# A nanobody against a Sphingomonas aspartate carbamoyltransferase

The target was aspartate carbamoyltransferase from Sphingomonas sp. 28-62-11, possibly a single domain of it.

Target sequence: MGFDLDRTLHTFAPKRDGGVLTVTSRDGDARQVESVRGHLEYQAKAFSGGDWANPVQIHGADMPGLAELMAARGKLTVTYRPIARGGKITFVTANTKINAALHQWFEAQNSDHGKHAGH

Starting nanobody, numbered sequentially along the chain: EVQLVESGGGLVQPGGSLRLSCAASGRTFSDRAMGWFRQAPGKGRELVASINWRGGNTYYPDSVEGRFTISRDNAKRMVYLQMNSLRAEDTAVYYCAAPAGRYSFFGFRYWGQGTQVTVSS

A model of the two together, with the target as the first chain:
Amino acid sequence: MGFDLDRTLHTFAPKRDGGVLTVTSRDGDARQVESVRGHLEYQAKAFSGGDWANPVQIHGADMPGLAELMAARGKLTVTYRPIARGGKITFVTANTKINAALHQWFEAQNSDHGKHAGH
Amino acid sequence: EVQLVESGGGLVQPGGSLRLSCAASGRTFSDRAMGWFRQAPGKGRELVASINWRGGNTYYPDSVEGRFTISRDNAKRMVYLQMNSLRAEDTAVYYCAAPAGRYSFFGFRYWGQGTQVTVSS
């Protein structure tokens, strides 16, 4: 990963027919923003092609929702867009099982907030 | 926050074995995956092993599969890398690393200072 997580804000927002991941720089540093965008664009292309190797290499295949997402080829649309100070990845699916799996995976990412997430 | 300290590096002959250790302190160690990386001079860091938080699922790249084994002891807050059949190309600084949380897809956040492994005649 080519950007500093401590200098970013990220959200995993479930939607009716998919979800949205955003990552933005806290301080707007141009190099950090560029790194965030490059990594998100790369990851969106990987996910769009059915390649979930990065999460599997880090955590193994037993992450919540991951098995269904890995099997979702052709039923999950994944796109990248730049946004102010960062980027976003949009996930879209009409398949109810894949959508549920995506939301489980999003919940797992959101549960990695510390005890002091304060929301 | 997780603090990581590696040990067990040294000089070893080709074909030899070495066991690296990583002691973790700080936040709950047993709630996250762990990994070993290496960095040879002039090269980027390379993941050489990872293990999930329960210890039942591991990953190795082709370059070390069958020769390196990662394991963990959650009660002792330790991660190990057993390296067998060592080759000159395994010469590198080896780093223990941890992700930000149990399921974070953003890769590894916490790093040790590294331990040198040198494979030479």
């Amino acid at each position: 990963m080519g950007f500093d997580l401590d200098r970013t804000l990220h959200t995993f927002a479930p939607k009716r027919d998919g979800g949205v991941l955003t990552v933005t720089s806290r301080d707007g540093d141009a190099r950090q923003v560029e790194s965030v965008r490059g990594h998100l664009e790369y990851q969106a292309k990987a996910f769009s092609g059915g390649d979930w190797a990065n999460p599997v290499q880090i955590h193994g295949a037993d992450m919540p929702g991951l098995a269904e997402l890995m099997a979702a080829r052709g039923k999950l649309t994944v796109t990248y867009r730049p946004i102010a100070r960062g980027g976003k990845i949009t996930f879209v699916t009409a398949n109810t099982k894949i959508n549920a799996a995506l939301h489980q995976w999003f919940e797992a990412q959101n549960s990695d907030h510390g005890k002091h997430a304060g929301h | 926050e997780v603090q990581l300290v590696e040990s067990g590096g040294g000089l070893v002959q080709p074909g030899g074995s070495l066991r690296l250790s990583c002691a973790a302190s700080g936040r709950t160690f047993s709630d996250r995956a762990m990994g070993w990386f290496r960095q040879a001079p002039g090269k980027g860091r390379e993941l050489v092993a990872s293990i999930n938080w329960r210890g039942g699922n591991t990953y190795y790249p082709d370059s070390v599969e069958g020769r390196f084994t990662i394991s963990r002891d959650n009660a002792k807050r330790m991660v190990y890398l057993q390296m067998n059949s060592l080759r000159a190309e395994d010469t590198a600084v080896y780093y223990c690393a941890a992700p930000a949380g149990r399921y974070s897809f953003f890769g590894f956040r916490y790093w040790g200072q590294g331990t040198q492994v040198t494979v030479s005649s």

All structures and binding effects here were computed with a model rather than measured.

## CDR3 and the target's helices and N-terminus

The first step introduced R102K+Y103W+G107P into CDR3, and predicted binding tightened. The starting nanobody had no reliable pose, but this one docked. The backbone of its Lys102 hydrogen-bonded to target His59 and Asp112. Its Trp103 lay against target His59, Asp62, Met63, Pro64 and Ala108, with backbone hydrogen bonds to target Gln109 and Asp112. Its Pro107 met target Gly2, Phe3 and His39. Proline may have stiffened the loop, though no change could be credited alone. This design became the parent, the best so far and the base for further changes.

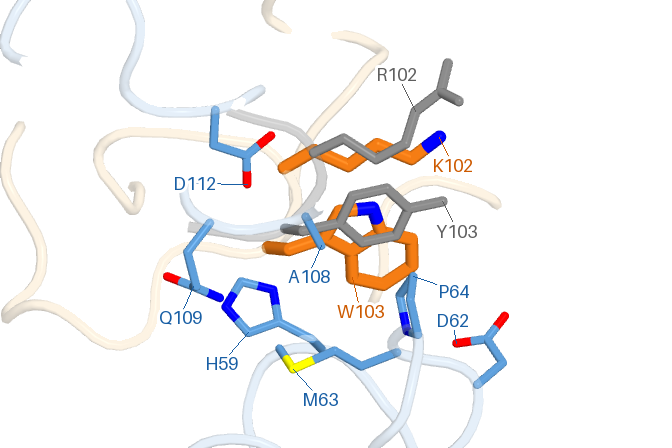
Y103W and R102K near target His59, Met63, Pro64 and Asp112, with old side chains gray, new ones orange and target residues blue. Only one of the repeated predictions is pictured each time, with dashes for its possible hydrogen bonds; the text follows the consensus of the predictions, so the two can differ.

The F105W+F108Y+R109L variant performed far worse than the parent in the model. In the parent, binder Phe105 sat among target Phe12, Leu21, Gln43, Phe47 and Trp105, binder Phe108 touched target Ile58, and binder Arg109 formed a salt bridge with target Asp6. Enlarging both rings while removing the charge left no dependable pose, and any of these changes could have been responsible.

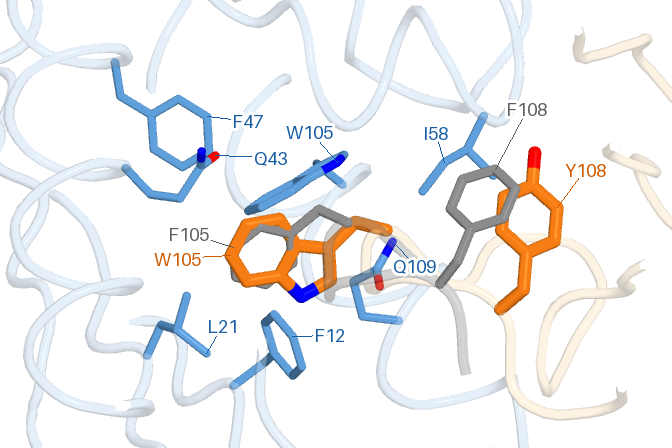
F105W and F108Y with target Phe12, Leu21, Phe47, Ile58 and Trp105.

S104Y was a predicted setback. Binder Ser104 had hydrogen-bonded to target His113 and, through its backbone, to target His59 and Asp112. With tyrosine the model could not place the nanobody, perhaps because the ring did not fit this close polar contact.

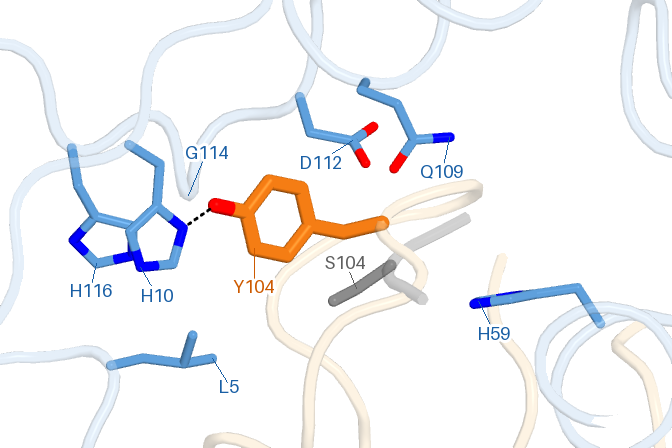
S104Y with target Leu5, His10, His59 and Asp112.

With N52V+F106H+R109F, predicted binding loosened, and no convincing pose remained. Binder Asn52, in CDR2, had only grazed target Ile58 and His59, but binder Phe106 had nestled against target Phe3, Leu5, His10, Phe12, Val23 and His113. A more polar histidine might suit that largely greasy patch poorly, although the salt bridge from binder Arg109 went too.

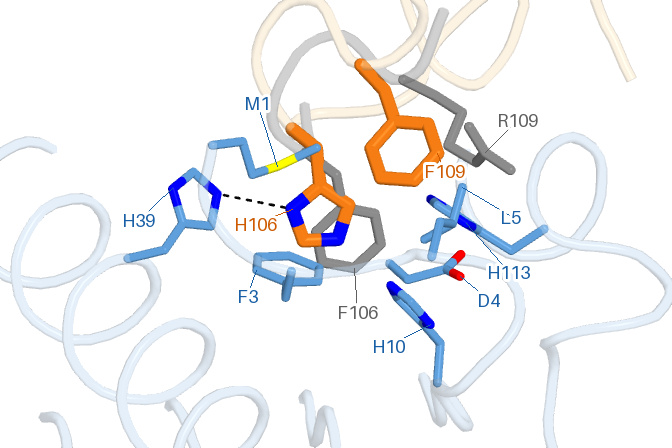
F106H and R109F with target Phe3, Asp4, Leu5 and His10.

The R109Q variant was computed to outperform the parent and replaced it. Binder residue 109 traded its salt bridge to target Asp6 for hydrogen bonds to target Asp4 and the Leu5 backbone, and it also rested on Leu5. Elsewhere, the backbone of binder Phe105 gained a hydrogen bond to target His39. The charge was evidently dispensable, and an amide, which both donates and accepts hydrogen bonds, seemed a better match for this loop.

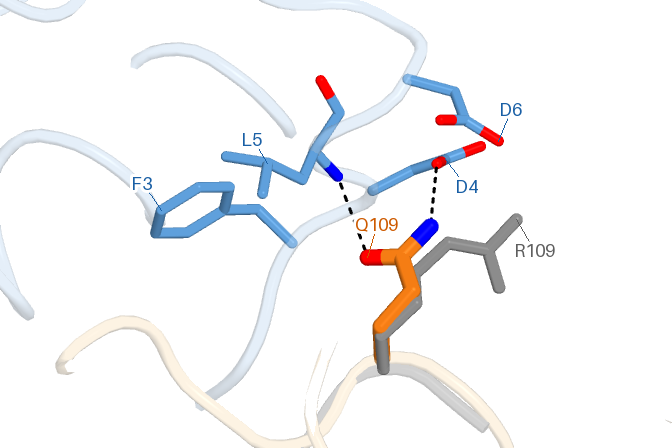
R109Q beside target Phe3, Asp4, Leu5 and Asp6.

F105T was a predicted improvement and was kept. The binder gave up the ring's contacts with target Phe12, Leu21, Phe47 and Trp105, while the threonine touched target Pro55 and Met63 and hydrogen-bonded to target Gln109. Binder Trp103 lost its contacts with target Asp62 and Gln109, and binder Pro99 left target His59. The contacts alone did not explain the gain, though a smaller side chain may have let the loop seat more comfortably.

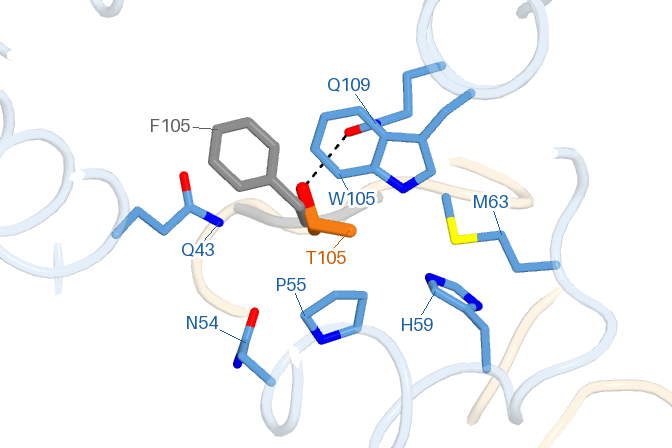
F105T with target Gln43, Pro55, Met63, Trp105 and Gln109.

When S104N was introduced, predicted binding became far looser. The backbone of binder Ser104 had still hydrogen-bonded to target His59, whereas the variant had no trustworthy pose. Since both tyrosine and the smaller, polar asparagine fared badly, the likely constraint was space or loop geometry.

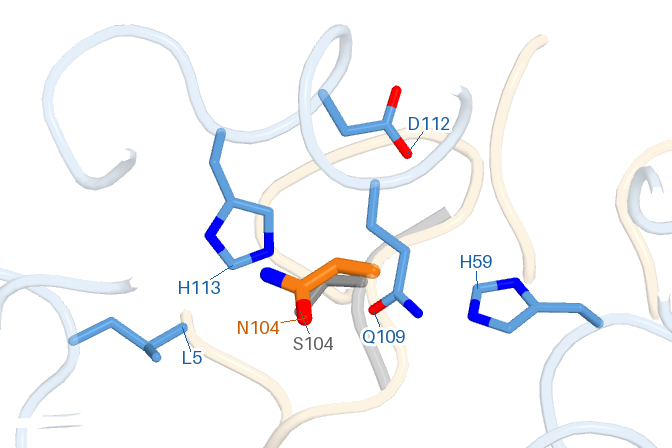
S104N with target His59, Gln109, Asp112 and His113.

## The CDRs around target Ile58 and Leu5

The A33P+Y59F variant did better than the parent in the model and was carried forward. In CDR1, binder Ala33 had touched target Ile58, and proline reached His59 as well. In CDR2, binder Phe59 lay on target Gln57 just as the tyrosine had, suggesting that the hydroxyl was unnecessary. Binder Thr105 moved from target Pro55 and Met63 to target Trp105. Either change could have supplied the gain.

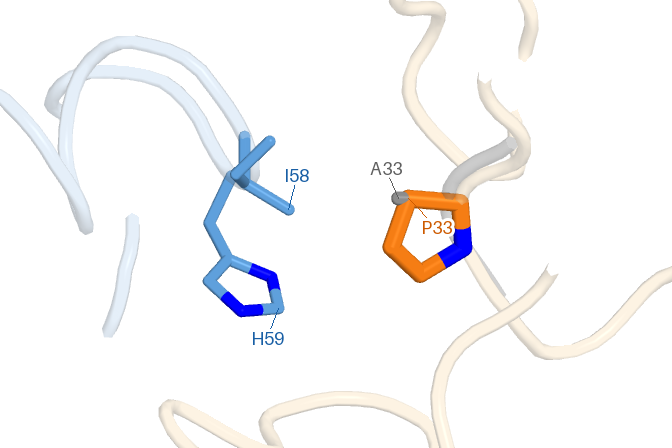
A33P beside target Ile58 and His59.

F106I was a large predicted setback. Binder Phe106 had packed against target Phe3, Leu5, His10, Phe12, Leu21 and Val23, and with isoleucine the pose became uncertain. Hydrophobicity alone was apparently not enough, and the patch probably needed the reach and flat face of a phenyl ring.

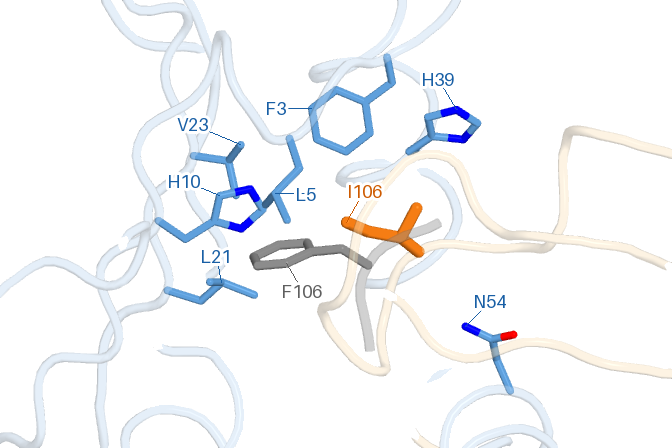
F106I with target Phe3, Leu5, His10, Leu21 and Val23.

Introducing S50G+K102N loosened predicted binding sharply and left no credible pose. Binder Ser50, in CDR2, had hydrogen-bonded to the backbone of target Gln57, which a glycine side chain cannot do. Binder Lys102 had bonded to target His59 and Asp112 through its backbone, so asparagine might have acted by altering the loop's shape. The two effects could not be separated.

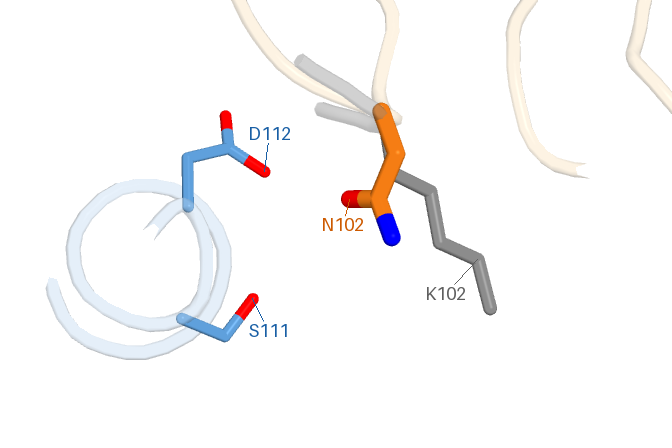
K102N near target Ser111 and Asp112, with the variant laid onto the parent's pose.

The Q109W variant was predicted to perform far worse than the parent. Binder Gln109 had held target Asp4 and Leu5, but the tryptophan settled on target Ile58 and the pose shifted. Binder Leu47 also picked up that isoleucine, while binder Phe106 lost target Phe3, Leu5 and His10. The new packing seemed a poor exchange for the grip on the N-terminal loop.

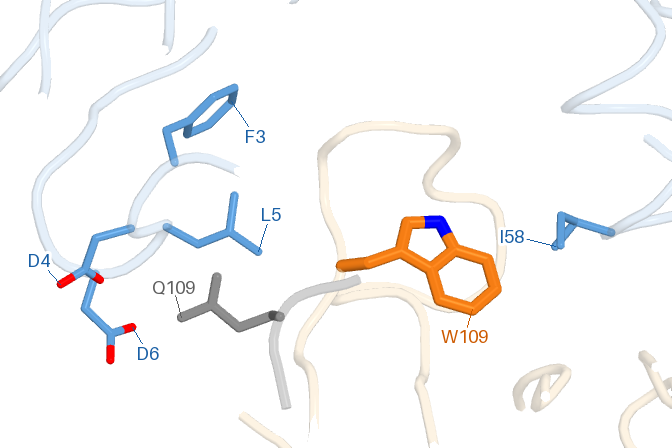
Q109W with target Asp4, Leu5, Asp6 and Ile58.

D31I+P99L was a computed improvement and gave the next parent. Binder residue 31, in CDR1, made no lasting target contact before or after, and Leu99, in CDR3, only brushed target Ile58 and His59, which proline had not steadily reached. Binder Asn57 gained a hydrogen bond to the target Gln57 backbone and a contact with target His59, and the backbone of binder Thr105 bonded to target His39. Meanwhile binder Ser50 lost its bond to target Gln57, and binder Pro33 and Lys102 let go of target His59. The benefit was probably indirect, through how the loops sat.

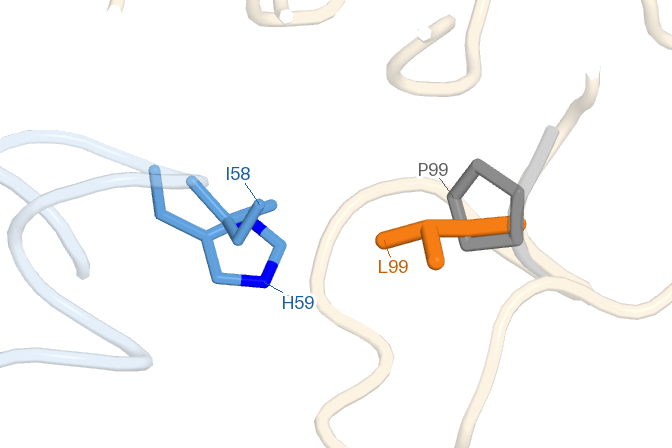
P99L beside target Ile58 and His59.

## Contacts near target Pro64, Phe3 and Gln57

With W103Y, predicted binding held steady, and the parent stayed. Like the tryptophan, binder Tyr103 lay on target Met63, Pro64 and Ala108 and kept the backbone bond to target Asp112. It lost target His59 but hydrogen-bonded to the target Asp62 backbone, while binder Lys102 regained its bond to target His59. Either ring appeared to serve on this surface.

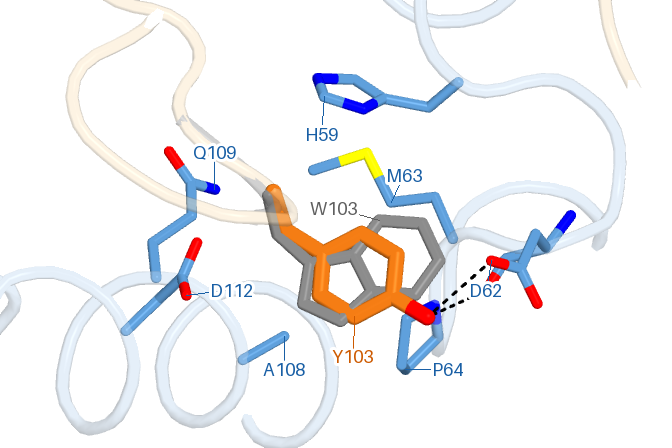
W103Y with target His59, Asp62, Met63, Pro64 and Ala108.

The W103F+F106Y+Q109L variant fared far worse than the parent in the model, with no reliable docking. It shrank the binder ring on target Met63 and Pro64, added a hydroxyl to the ring facing target Leu5 and Phe12, and removed the amide that bonded to target Asp4 and Leu5. Each was a plausible cost, but none was isolated.

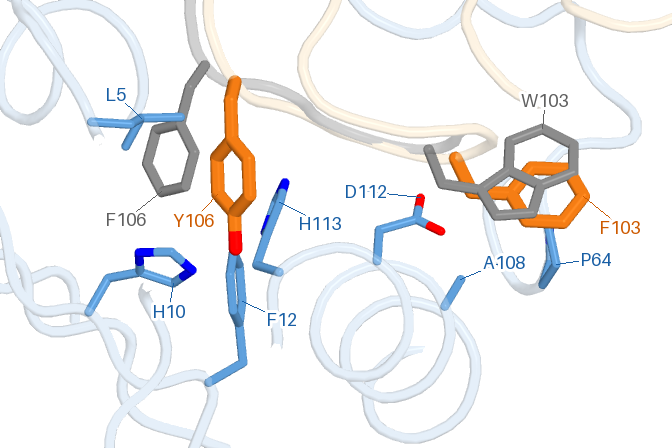
F106Y and W103F near target Leu5, Phe12, Pro64 and Ala108, with the variant laid onto the parent's pose.

A100M+P107L was a large computed setback that left the pose unresolved. Binder Ala100 had lightly touched target Leu5 and His113, and binder Pro107 had fitted against target Gly2, Phe3 and His39. Methionine may have crowded the interface, or losing proline may have relaxed the loop.

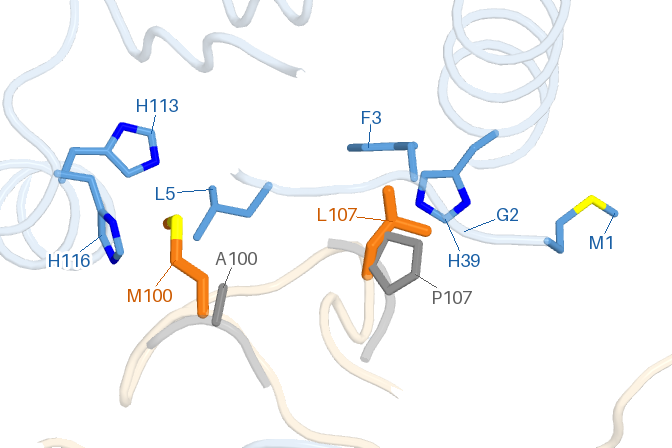
P107L and A100M with target Gly2, Phe3, Leu5, His39 and His113.

S50V left predicted binding about level and was not kept. Binder Ser50 had by then only skimmed target Gln57 and Ile58, and valine packed properly on Ile58. Binder Lys102 gained a bond to target His59, and binder Gln109 swapped its bond to target Asp4 for one to the Phe3 backbone. However, binder Phe108 left target Ile58 and binder Thr105 left target Trp105, so gains and losses apparently cancelled.

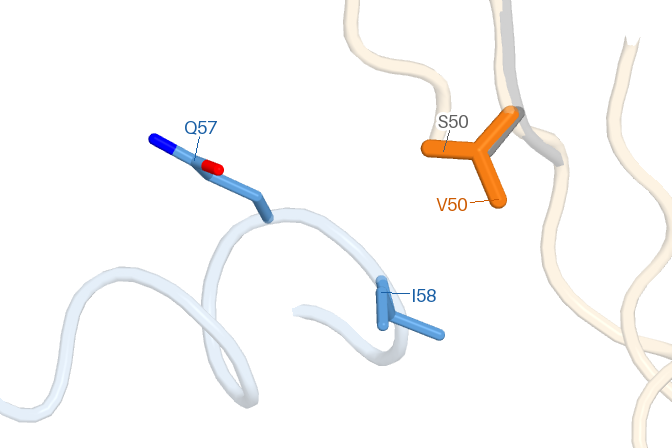
S50V beside target Gln57 and Ile58.

## The interface as a whole

The best design carried D31I+A33P+Y59F+P99L+R102K+Y103W+F105T+G107P+R109Q. It had a confidently modelled interface and was predicted to bind far better than the start.

Final sequence: EVQLVESGGGLVQPGGSLRLSCAASGRTFSIRPMGWFRQAPGKGRELVASINWRGGNTFYPDSVEGRFTISRDNAKRMVYLQMNSLRAEDTAVYYCAALAGKWSTFPFQYWGQGTQVTVSS

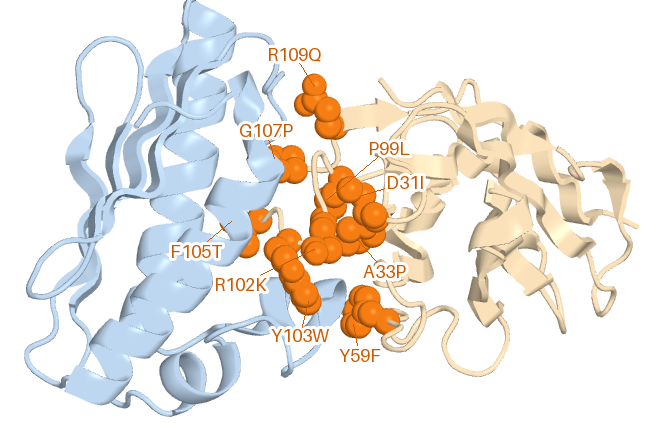
The whole final complex, with the target pale blue, the binder pale orange and side chains that differ from the start as orange spheres.

The predictions favored an interface carried mainly by the binder's CDR3. It needed phenylalanine at 106 against target Phe3, Leu5, His10, Phe12 and Val23, and tryptophan or tyrosine at 103 over target Met63, Pro64 and Ala108. Small polar residues suited the positions between them, with serine at 104 by target His59 and threonine at 105 by target Gln109. Glutamine at binder 109 was preferred for hydrogen bonding to target Asp4 and Leu5. Proline at binder 107 fitted target Gly2, Phe3 and His39, though it was never tested alone. From CDR2, binder Asn52, Asn57 and Phe59 covered target Gln57 to Gly60, and binder Arg54 formed a salt bridge with target Asp62.

The predictions argued against enlarging binder Ser104, replacing the ring at 106 with a branched aliphatic side chain, or putting a bulky hydrophobe at 109 in place of the polar hold on the target's N-terminal loop.